The target is a winged helix-turn-helix transcriptional regulator from the DPANN group of archaea, possibly just one domain of the full protein.

Target sequence: MDVHILTWLKDGKYRVKVLKLLKSKTFLPSELAKELDLNRASISRILKQMKEKKLIDSISAGSRTVSYRISEKGKQAMKFL

The starting design is an 89-residue minibinder: SPTKRERRLYKKELRKAQRYFKQGTRRGKRKLMRAVRKFVKYIRRKHPHLPDDIQLIIKLIKKDLSKKRVNAQRLYNHYEIFINLLLHQ

The predicted pose of the binder on its target:
Amino acid sequence: MDVHILTWLKDGKYRVKVLKLLKSKTFLPSELAKELDLNRASISRILKQMKEKKLIDSISAGSRTVSYRISEKGKQAMKFL
Amino acid sequence: SPTKRERRLYKKELRKAQRYFKQGTRRGKRKLMRAVRKFVKYIRRKHPHLPDDIQLIIKLIKKDLSKKRVNAQRLYNHYEIFINLLLHQ
């Protein structure tokens, strides 16, 4: 297991919370922002970073709308958190 | 894979560390640091050829403990990862 991914997840206030929410179901960025009481810029940065680390997958939800779900790598990481 | 006895030990050590961490006091932090040092030493002695991921988290724990002022939250987060890695071998 990639320890750097695990430590990165623990090092952010909202990172584990975002990953836990996405394990339960697919979310839009606006829904995540509401759930965590965060602005859209903050949630977008977290989602971008998690996608870059392949912890989550993006899913088209319309012509310009993207939703997110946990990836298999994200599910594996959750086992150690 | 850890034995049933080892799993009980690892879970017990994590619960102990959690109790110390949750105190939020200087005494709780000192107890957490002592518990972490002792158990990491025990694991390294018992398992001289640890997997790379466990070796790496041990290095991070040692770095935490080497600081002039130990960050209890960061130490606890690394220790929780360490215990979970041991449990899921």
């Amino acid at each position: 297991m990639d320890v750097h991914i695990l430590t990165w997840l623990k090092d952010g206030k909202y990172r584990v919370k975002v990953l836990k929410l996405l394990k339960s179901k697919t979310f839009l960025p606006s829904e995540l922002a509401k759930e965590l009481d965060l602005n859209r810029a903050s949630i977008s940065r977290i989602l971008k970073q998690m996608k870059e680390k392949k912890l989550i997958d993006s899913i088209s939800a319309g012509s310009r709308t993207v939703s997110y779900r946990i990836s298999e790598k994200g599910k594996q990481a959750m086992k150690f958190l | 894979s850890p034995t049933k006895r080892e799993r009980r030990l690892y879970k017990k050590e994590l619960r102990k560390a959690q109790r110390y961490f949750k105190q939020g006091t200087r005494r709780g932090k000192r107890k957490l640091m002592r518990a972490v040092r002792k158990f990491v030493k025990y694991i390294r002695r018992k398992h001289p050829h640890l997997p790379d991921d466990i070796q790496l988290i041990i290095k991070l724990i040692k770095k935490d403990l080497s600081k002039k002022r130990v960050n209890a939250q960061r130490l606890y987060n690394h220790y929780e990862i360490f215990i979970n890695l041991l449990l899921h071998q």

The site is a mostly helical patch of the target, comprising M1, V3, H4, L6, T7, K10 and D11 near its N-terminus and K79, F80 and L81 at its C-terminus. Binder helix 3 meets the first few of these residues, while helix 4 runs past the charged K10 and D11 to the aromatic F80.

Each mutant is built from the best design so far, the incumbent, and compared with it. All structures and effects on binding are computed, and none has been tested experimentally.

## Mutant 1

Would you rate E80P, I81S and N84E together as positive, negative or null for affinity?

Result: Strongly negative, most likely. In the incumbent, these helix 4 residues form a salt bridge with target K10, cover L6 and T7, and hydrogen-bond to the backbone of target F80, respectively. The mutant cannot be placed reliably. Proline may disrupt the helix, and serine offers little hydrophobic surface.

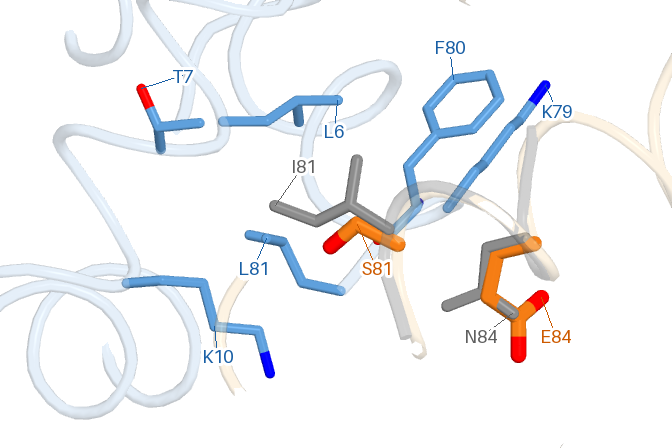
I81S and N84E, overlaid on the earlier pose near target L6, T7 and F80, with old side chains gray, new ones orange and target residues blue. In every panel, a dashed line is a polar contact in that particular model; some don't hold up in repeat predictions, and the text doesn't count them.

## Mutant 2

If you tried L56F, E80G and N84Q, what would you anticipate for binding?

Result: A predicted decline. On helix 3, F56 covers target V3 and H4 as leucine did. But glycine gives up the K10 salt bridge, and Q84 touches target F80 without the backbone hydrogen bond. Binder D53 trades its hydrogen bond to target M1 for contact with V3, and binder H78 leaves T7.

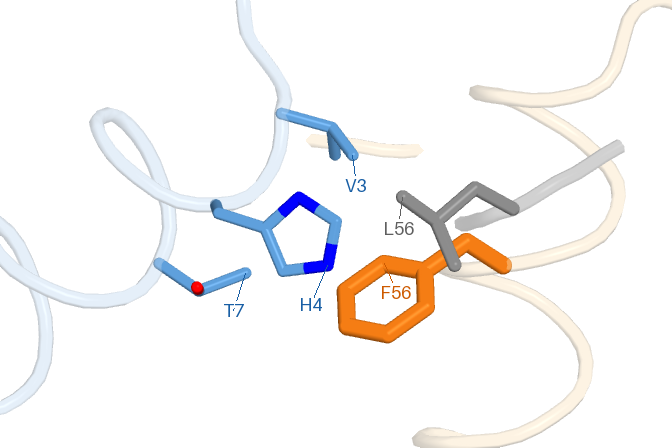
L56F beside target V3, H4 and T7.

## Mutant 3

Is a binder with R74W, E80L and L85I going to bind worse?

Result: Yes, far worse by prediction. Binder R74 and E80 paired with the opposite charges of target D11 and K10, which their uncharged replacements only graze. I85 still meets target F80, so the lost salt bridges are the likelier explanation, though D53 also loses its hydrogen bond.

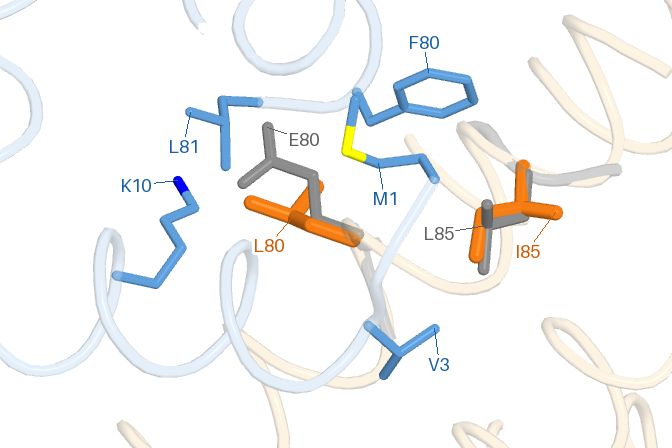
L85I and E80L near target V3, K10 and F80.

## Mutant 4

Are L60D, N84V and L85F positive, negative or null for affinity?

Result: Very negative, most likely. No dependable arrangement emerges for the complex. Aspartate puts a charge on helix 3 where leucine brushed target V3 and T7. Valine cannot make N84's side-chain hydrogen bond, and phenylalanine may be too bulky beside target F80.

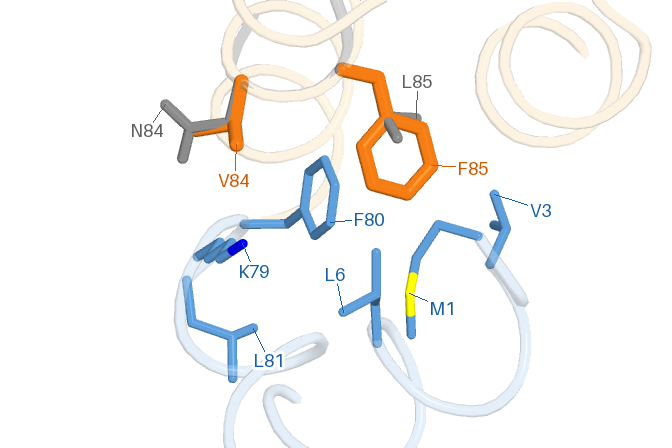
L85F and N84V, overlaid on the earlier pose near target V3, L6 and F80.

## Mutant 5

What outcome would you anticipate from L60Q, N77H and E80K?

Result: A steep predicted decline, with the binder's position left uncertain. Binder N77 and E80 both contacted target K10, and lysine at 80 could turn attraction into repulsion. The larger histidine at 77 and polar glutamine at 60 may add to the cost.

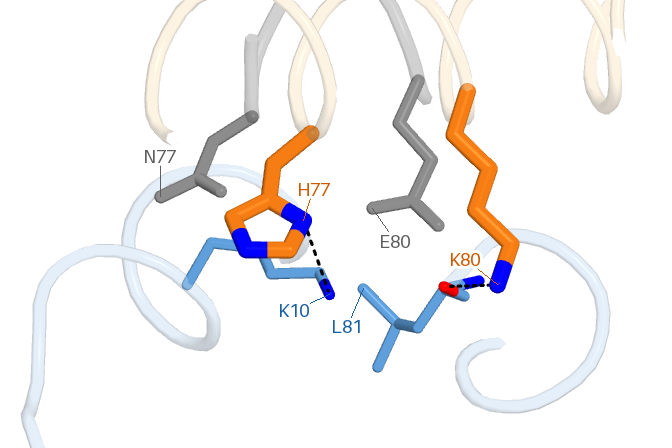
N77H and E80K near target K10 and L81.

## Mutant 6

Will R74H, E80F and I81V make the binder bind worse?

Result: Yes, worse in the model. H74 hardly reaches target D11, and the new phenylalanine lies against target K10 and L81 but cannot form a salt bridge. The smaller V81 keeps L6 and loses T7. Binder N77 gains a hydrogen bond to D11, while D53 and N84 lose theirs to the target backbone.

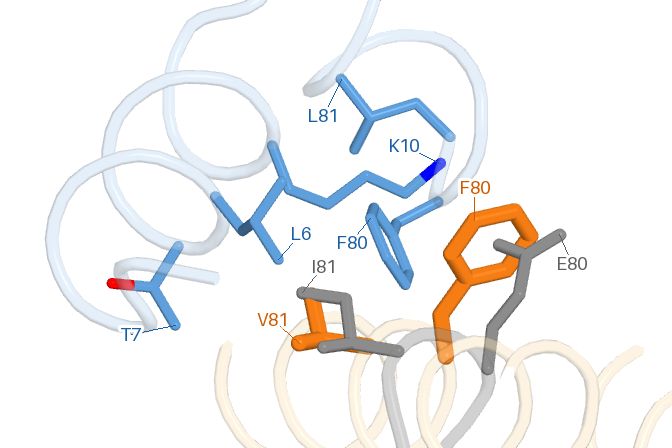
I81V and E80F near target L6, T7, K10 and L81.

## Mutant 7

How would you rate N84S, L85Y and H88A for affinity: positive, negative or null?

Result: Strongly negative, most likely. The original residues all contact target F80 from the end of helix 4, and the mutant has no trustworthy placement. Shrinking two of them while enlarging the third plausibly spoils the fit around that ring.

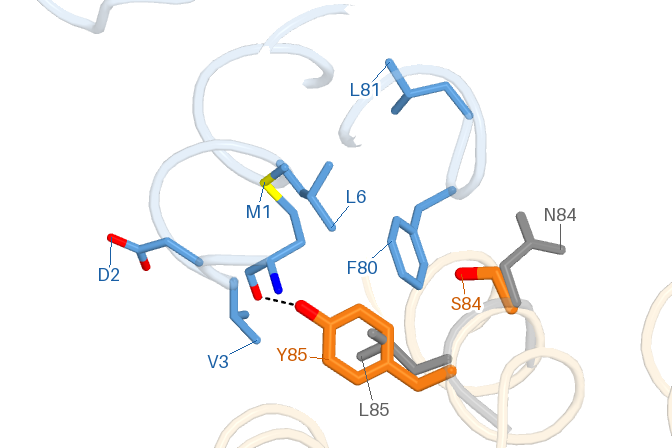
L85Y and N84S near target V3, L6 and F80.

## Mutant 8

If you tried I57V, H78N and N84D, what would you expect for binding?

Result: A predicted decline. V57 on helix 3 retains target V3, but N78 only skims T7, which histidine rested against. D84 largely lets go of target F80. Aspartate has asparagine's shape without its amide hydrogens, which may explain the missing backbone hydrogen bond.

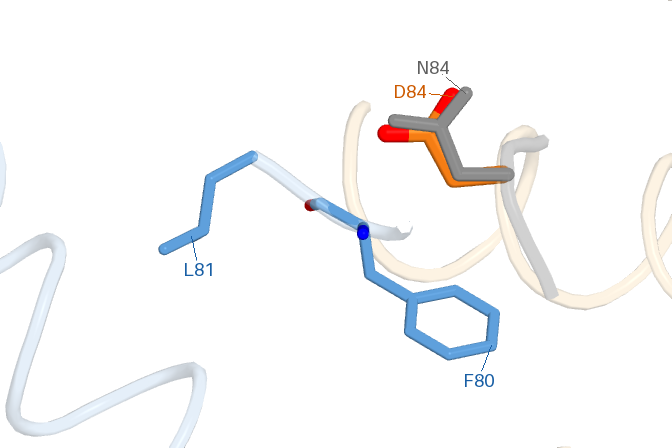
N84D beside target F80 and L81.

## Mutant 9

Is the variant with R8K, R74Y and H78R going to bind worse?

Result: No, it is predicted to bind better. Y74 gives up the salt bridge to target D11 and lies against that residue instead. R78 takes over the charge pairing while preserving the contact with T7, and binder N77 adds a hydrogen bond to D11. This fuller engagement of D11 may explain the gain, since position 8 on helix 1 makes no lasting contact. All three mutations carry forward into a new incumbent.

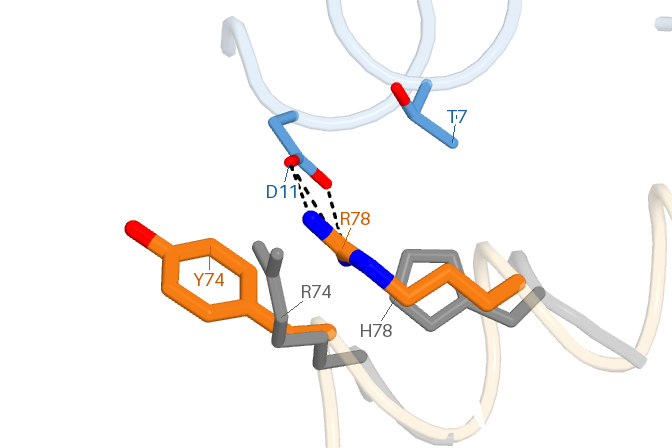
H78R and R74Y beside target T7 and D11.

## Mutant 10

Would you call P51S, K62E and H88Q positive, negative or null for affinity?

Result: Negative, most likely. Q88 contacts target F80 just as histidine did. Neither position 51, in a loop, nor 62, on helix 3, engages the target before or after, so the contacts leave this decline unexplained.

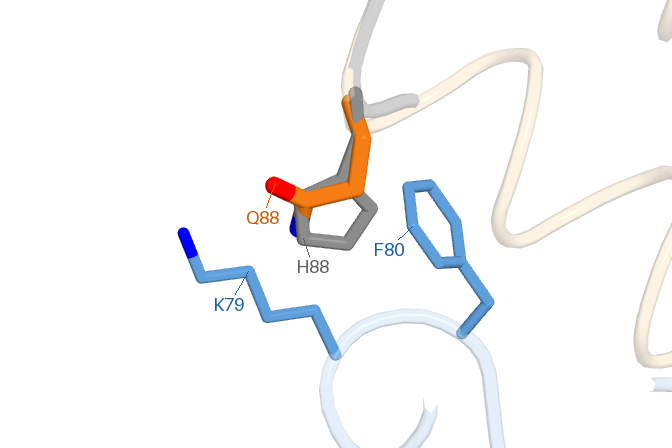
H88Q beside target K79 and F80.

## Mutant 11

What would you anticipate from D53N, N77H and I81Y?

Result: A large predicted decline, with no credible docking. In the incumbent, D53 hydrogen-bonds to the backbone of target M1, N77 to D11 and the backbone of K10, and I81 nestles against L6, T7 and K10. Rings at 77 and 81 may crowd this closely fitted center.

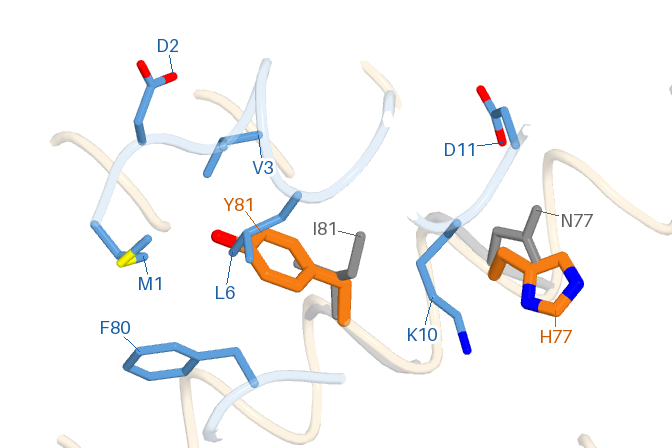
I81Y and N77H, overlaid on the earlier pose near target L6, K10 and D11.

## Mutant 12

Will K8R, K63R and Y74R weaken binding?

Result: No, predicted binding is about equal. Positions 8 and 63 remain off the interface. The restored R74 only grazes target D11, N77 loses its hydrogen bond there, and R78 slips off T7 but keeps its salt bridge. Undoing two of mutant 9's mutations costs little, which points to H78R as the useful one, although K63R clouds the comparison. The incumbent stays.

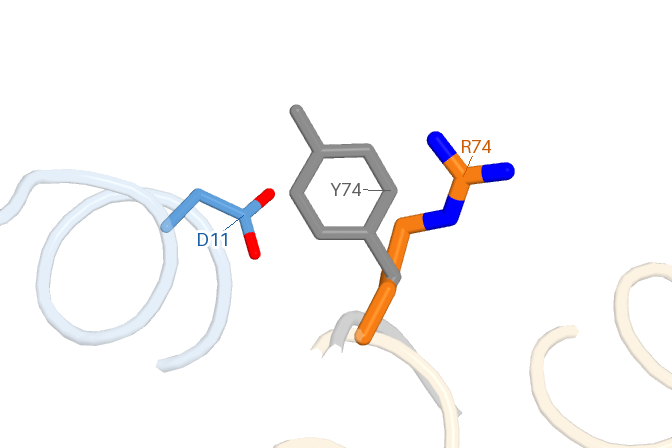
Y74R beside target D11.

## Mutant 13

Are V36I, Y79F and H88Q positive, negative or null for affinity?

Result: Null, most likely. Binder positions 36, on helix 2, and 79, on helix 4, have no persistent target contact, and Q88 again meets target F80. Glutamine seems tolerable here, suggesting that mutant 10's decline involved its other mutations. None of these changes is kept.

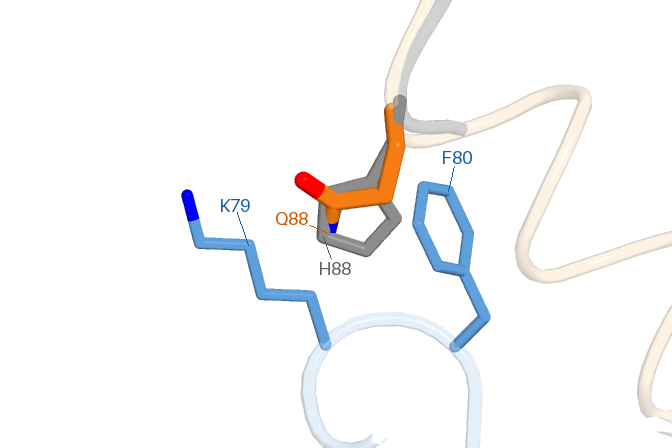
H88Q near target K79 and F80.

## Mutant 14

If you tried Y74F, R78V and I81L, what would happen to binding?

Result: A sharp predicted decline. F74 contacts target T7 and D11, but V78 loses the salt bridge and scarcely reaches T7. Leucine at 81 holds only L6, suggesting that isoleucine's branching matters as well as its size. Binder D53 and N77 lose hydrogen bonds to M1 and D11, and N84 no longer rests against target F80.

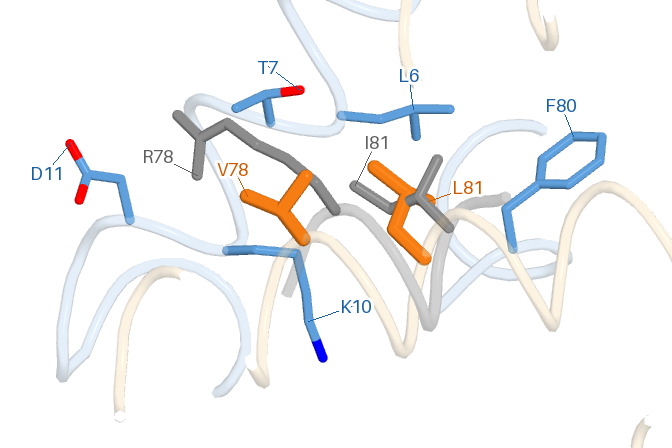
I81L and R78V near target L6, T7, K10 and D11.

## Mutant 15

Is the binder with D53Y, R78Y and I81L going to bind worse?

Result: Yes, much worse by prediction, and its placement is too uncertain to read new contacts. Tyrosine at 78 cannot supply a positive charge for target D11. The mutant also reshapes the hydrophobic center at 81 and puts a bulky ring where D53 met the target's N-terminus.

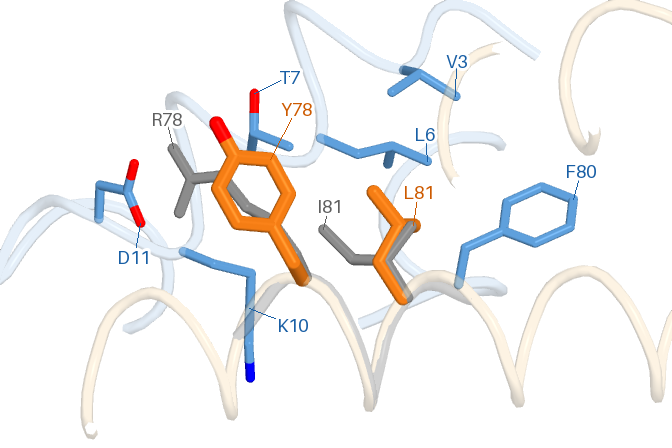
I81L and R78Y, overlaid on the earlier pose near target L6, T7, K10 and D11.

## Mutant 16

Would you rate D53E, R78L and E80I as positive, negative or null?

Result: Strongly negative for affinity, most likely. L78 and I80 make only glancing contacts, abandoning the salt bridges to target D11 and K10, and binder Y74 and N77 lose their hold on D11. E53 keeps its charge but misses the M1 hydrogen bond. Hydrophobic side chains seem poor partners for this charged patch.

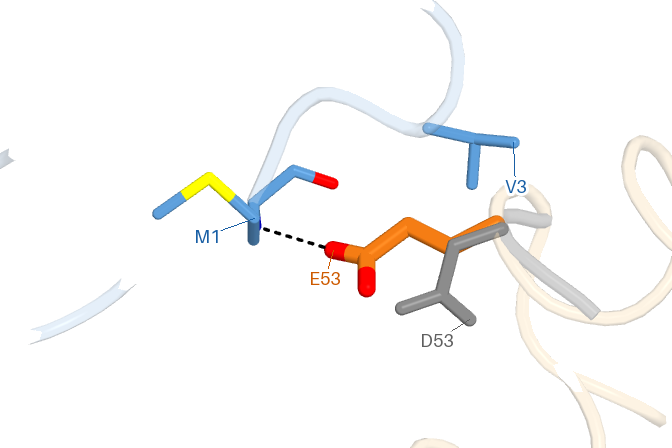
D53E beside target M1 and V3.

## Mutant 17

What would you anticipate for binding with D53W, Y74R and E80Q?

Result: A predicted decline. Q80 hydrogen-bonds to target K10 in place of the salt bridge, while W53 only brushes M1 and V3. R74 again hardly meets D11, and N77's bond to it disappears. Since Y74R was tolerated in mutant 12, the other two mutations are likelier causes.

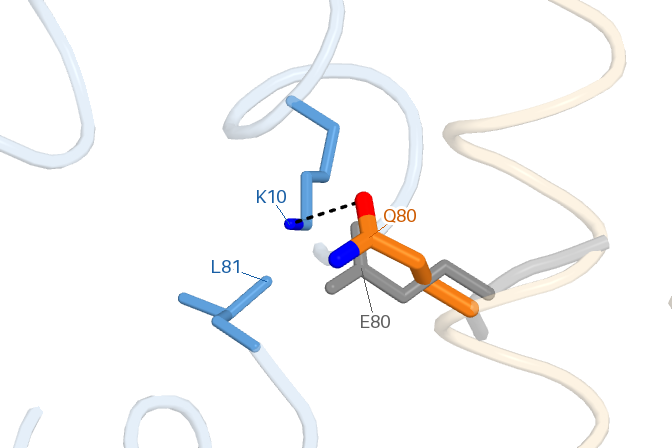
E80Q beside target K10 and L81.

## Mutant 18

Will L32I, R44K and L56E make binding worse?

Result: No, it is predicted to improve. E56 preserves leucine's contact with target V3 and adds a hydrogen bond to H4, plausibly because its carbon stem suits valine while its carboxylate suits histidine. D53 loses its bond to M1, so that bond appears dispensable. The helix 2 mutations make no stable target contact, but their contribution cannot be separated. All three enter the new incumbent.

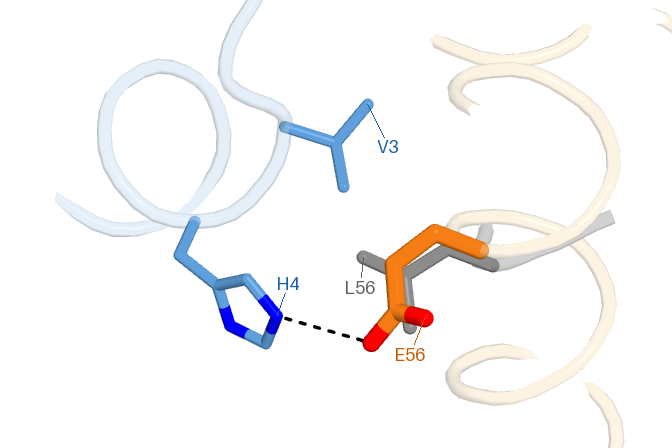
L56E beside target V3 and H4.

## Mutant 19

Are D53N, E56D and L85H positive, negative or null for affinity?

Result: Very negative, most likely. Position 53 stays marginal near target M1 and V3. D56 loses the H4 hydrogen bond and most of the V3 contact, probably because it is too short. H85 still touches target F80, but brings a polar ring to a hydrophobic spot.

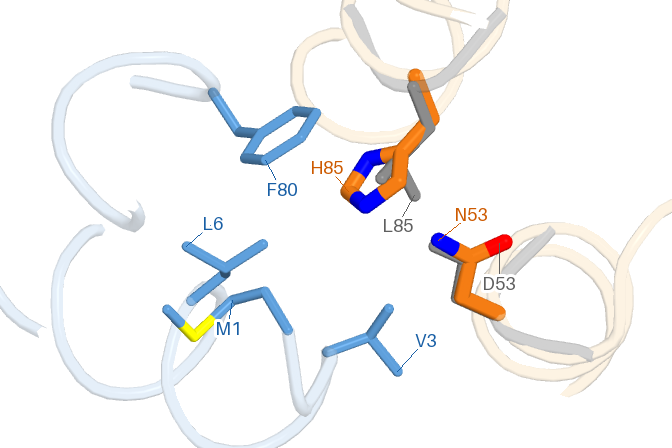
L85H and D53N near target M1, V3, L6 and F80.

## The overall best

Mutant 18 is the best design, combining R8K, L32I, R44K, L56E, R74Y and H78R. It is predicted to bind far better than the start, and its interface is modeled with confidence.

Final sequence: SPTKRERKLYKKELRKAQRYFKQGTRRGKRKIMRAVRKFVKYIKRKHPHLPDDIQEIIKLIKKDLSKKRVNAQYLYNRYEIFINLLLHQ

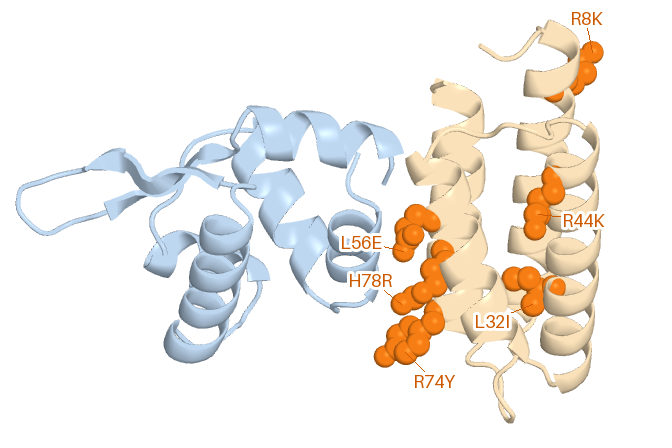
The final complex, with the target pale blue, the binder pale orange and side chains that differ from the start as orange spheres.

## What this target wants

The predictions favor complementary charges on binder helix 4: arginine at 78 for target D11 and glutamate at 80 for target K10, with asparagine at 77 hydrogen-bonding to both. Position 74 accepts tyrosine or arginine when R78 is present.

They also favor a snug hydrophobic fit, with I81 against target L6, T7 and K10, and L85 against target F80. Binder N84 supplies an amide for that phenylalanine's backbone, and 88 can be histidine or glutamine. On helix 3, a long glutamate at 56 reaches target H4 and V3, flanked by hydrophobic I57 and L60.

Because mutations came in groups, these preferences are inferences. The predictions argue against removing either salt bridge, putting rings at 77, 81 or 85, reshaping I81, replacing N84, shortening E56 or making 60 polar.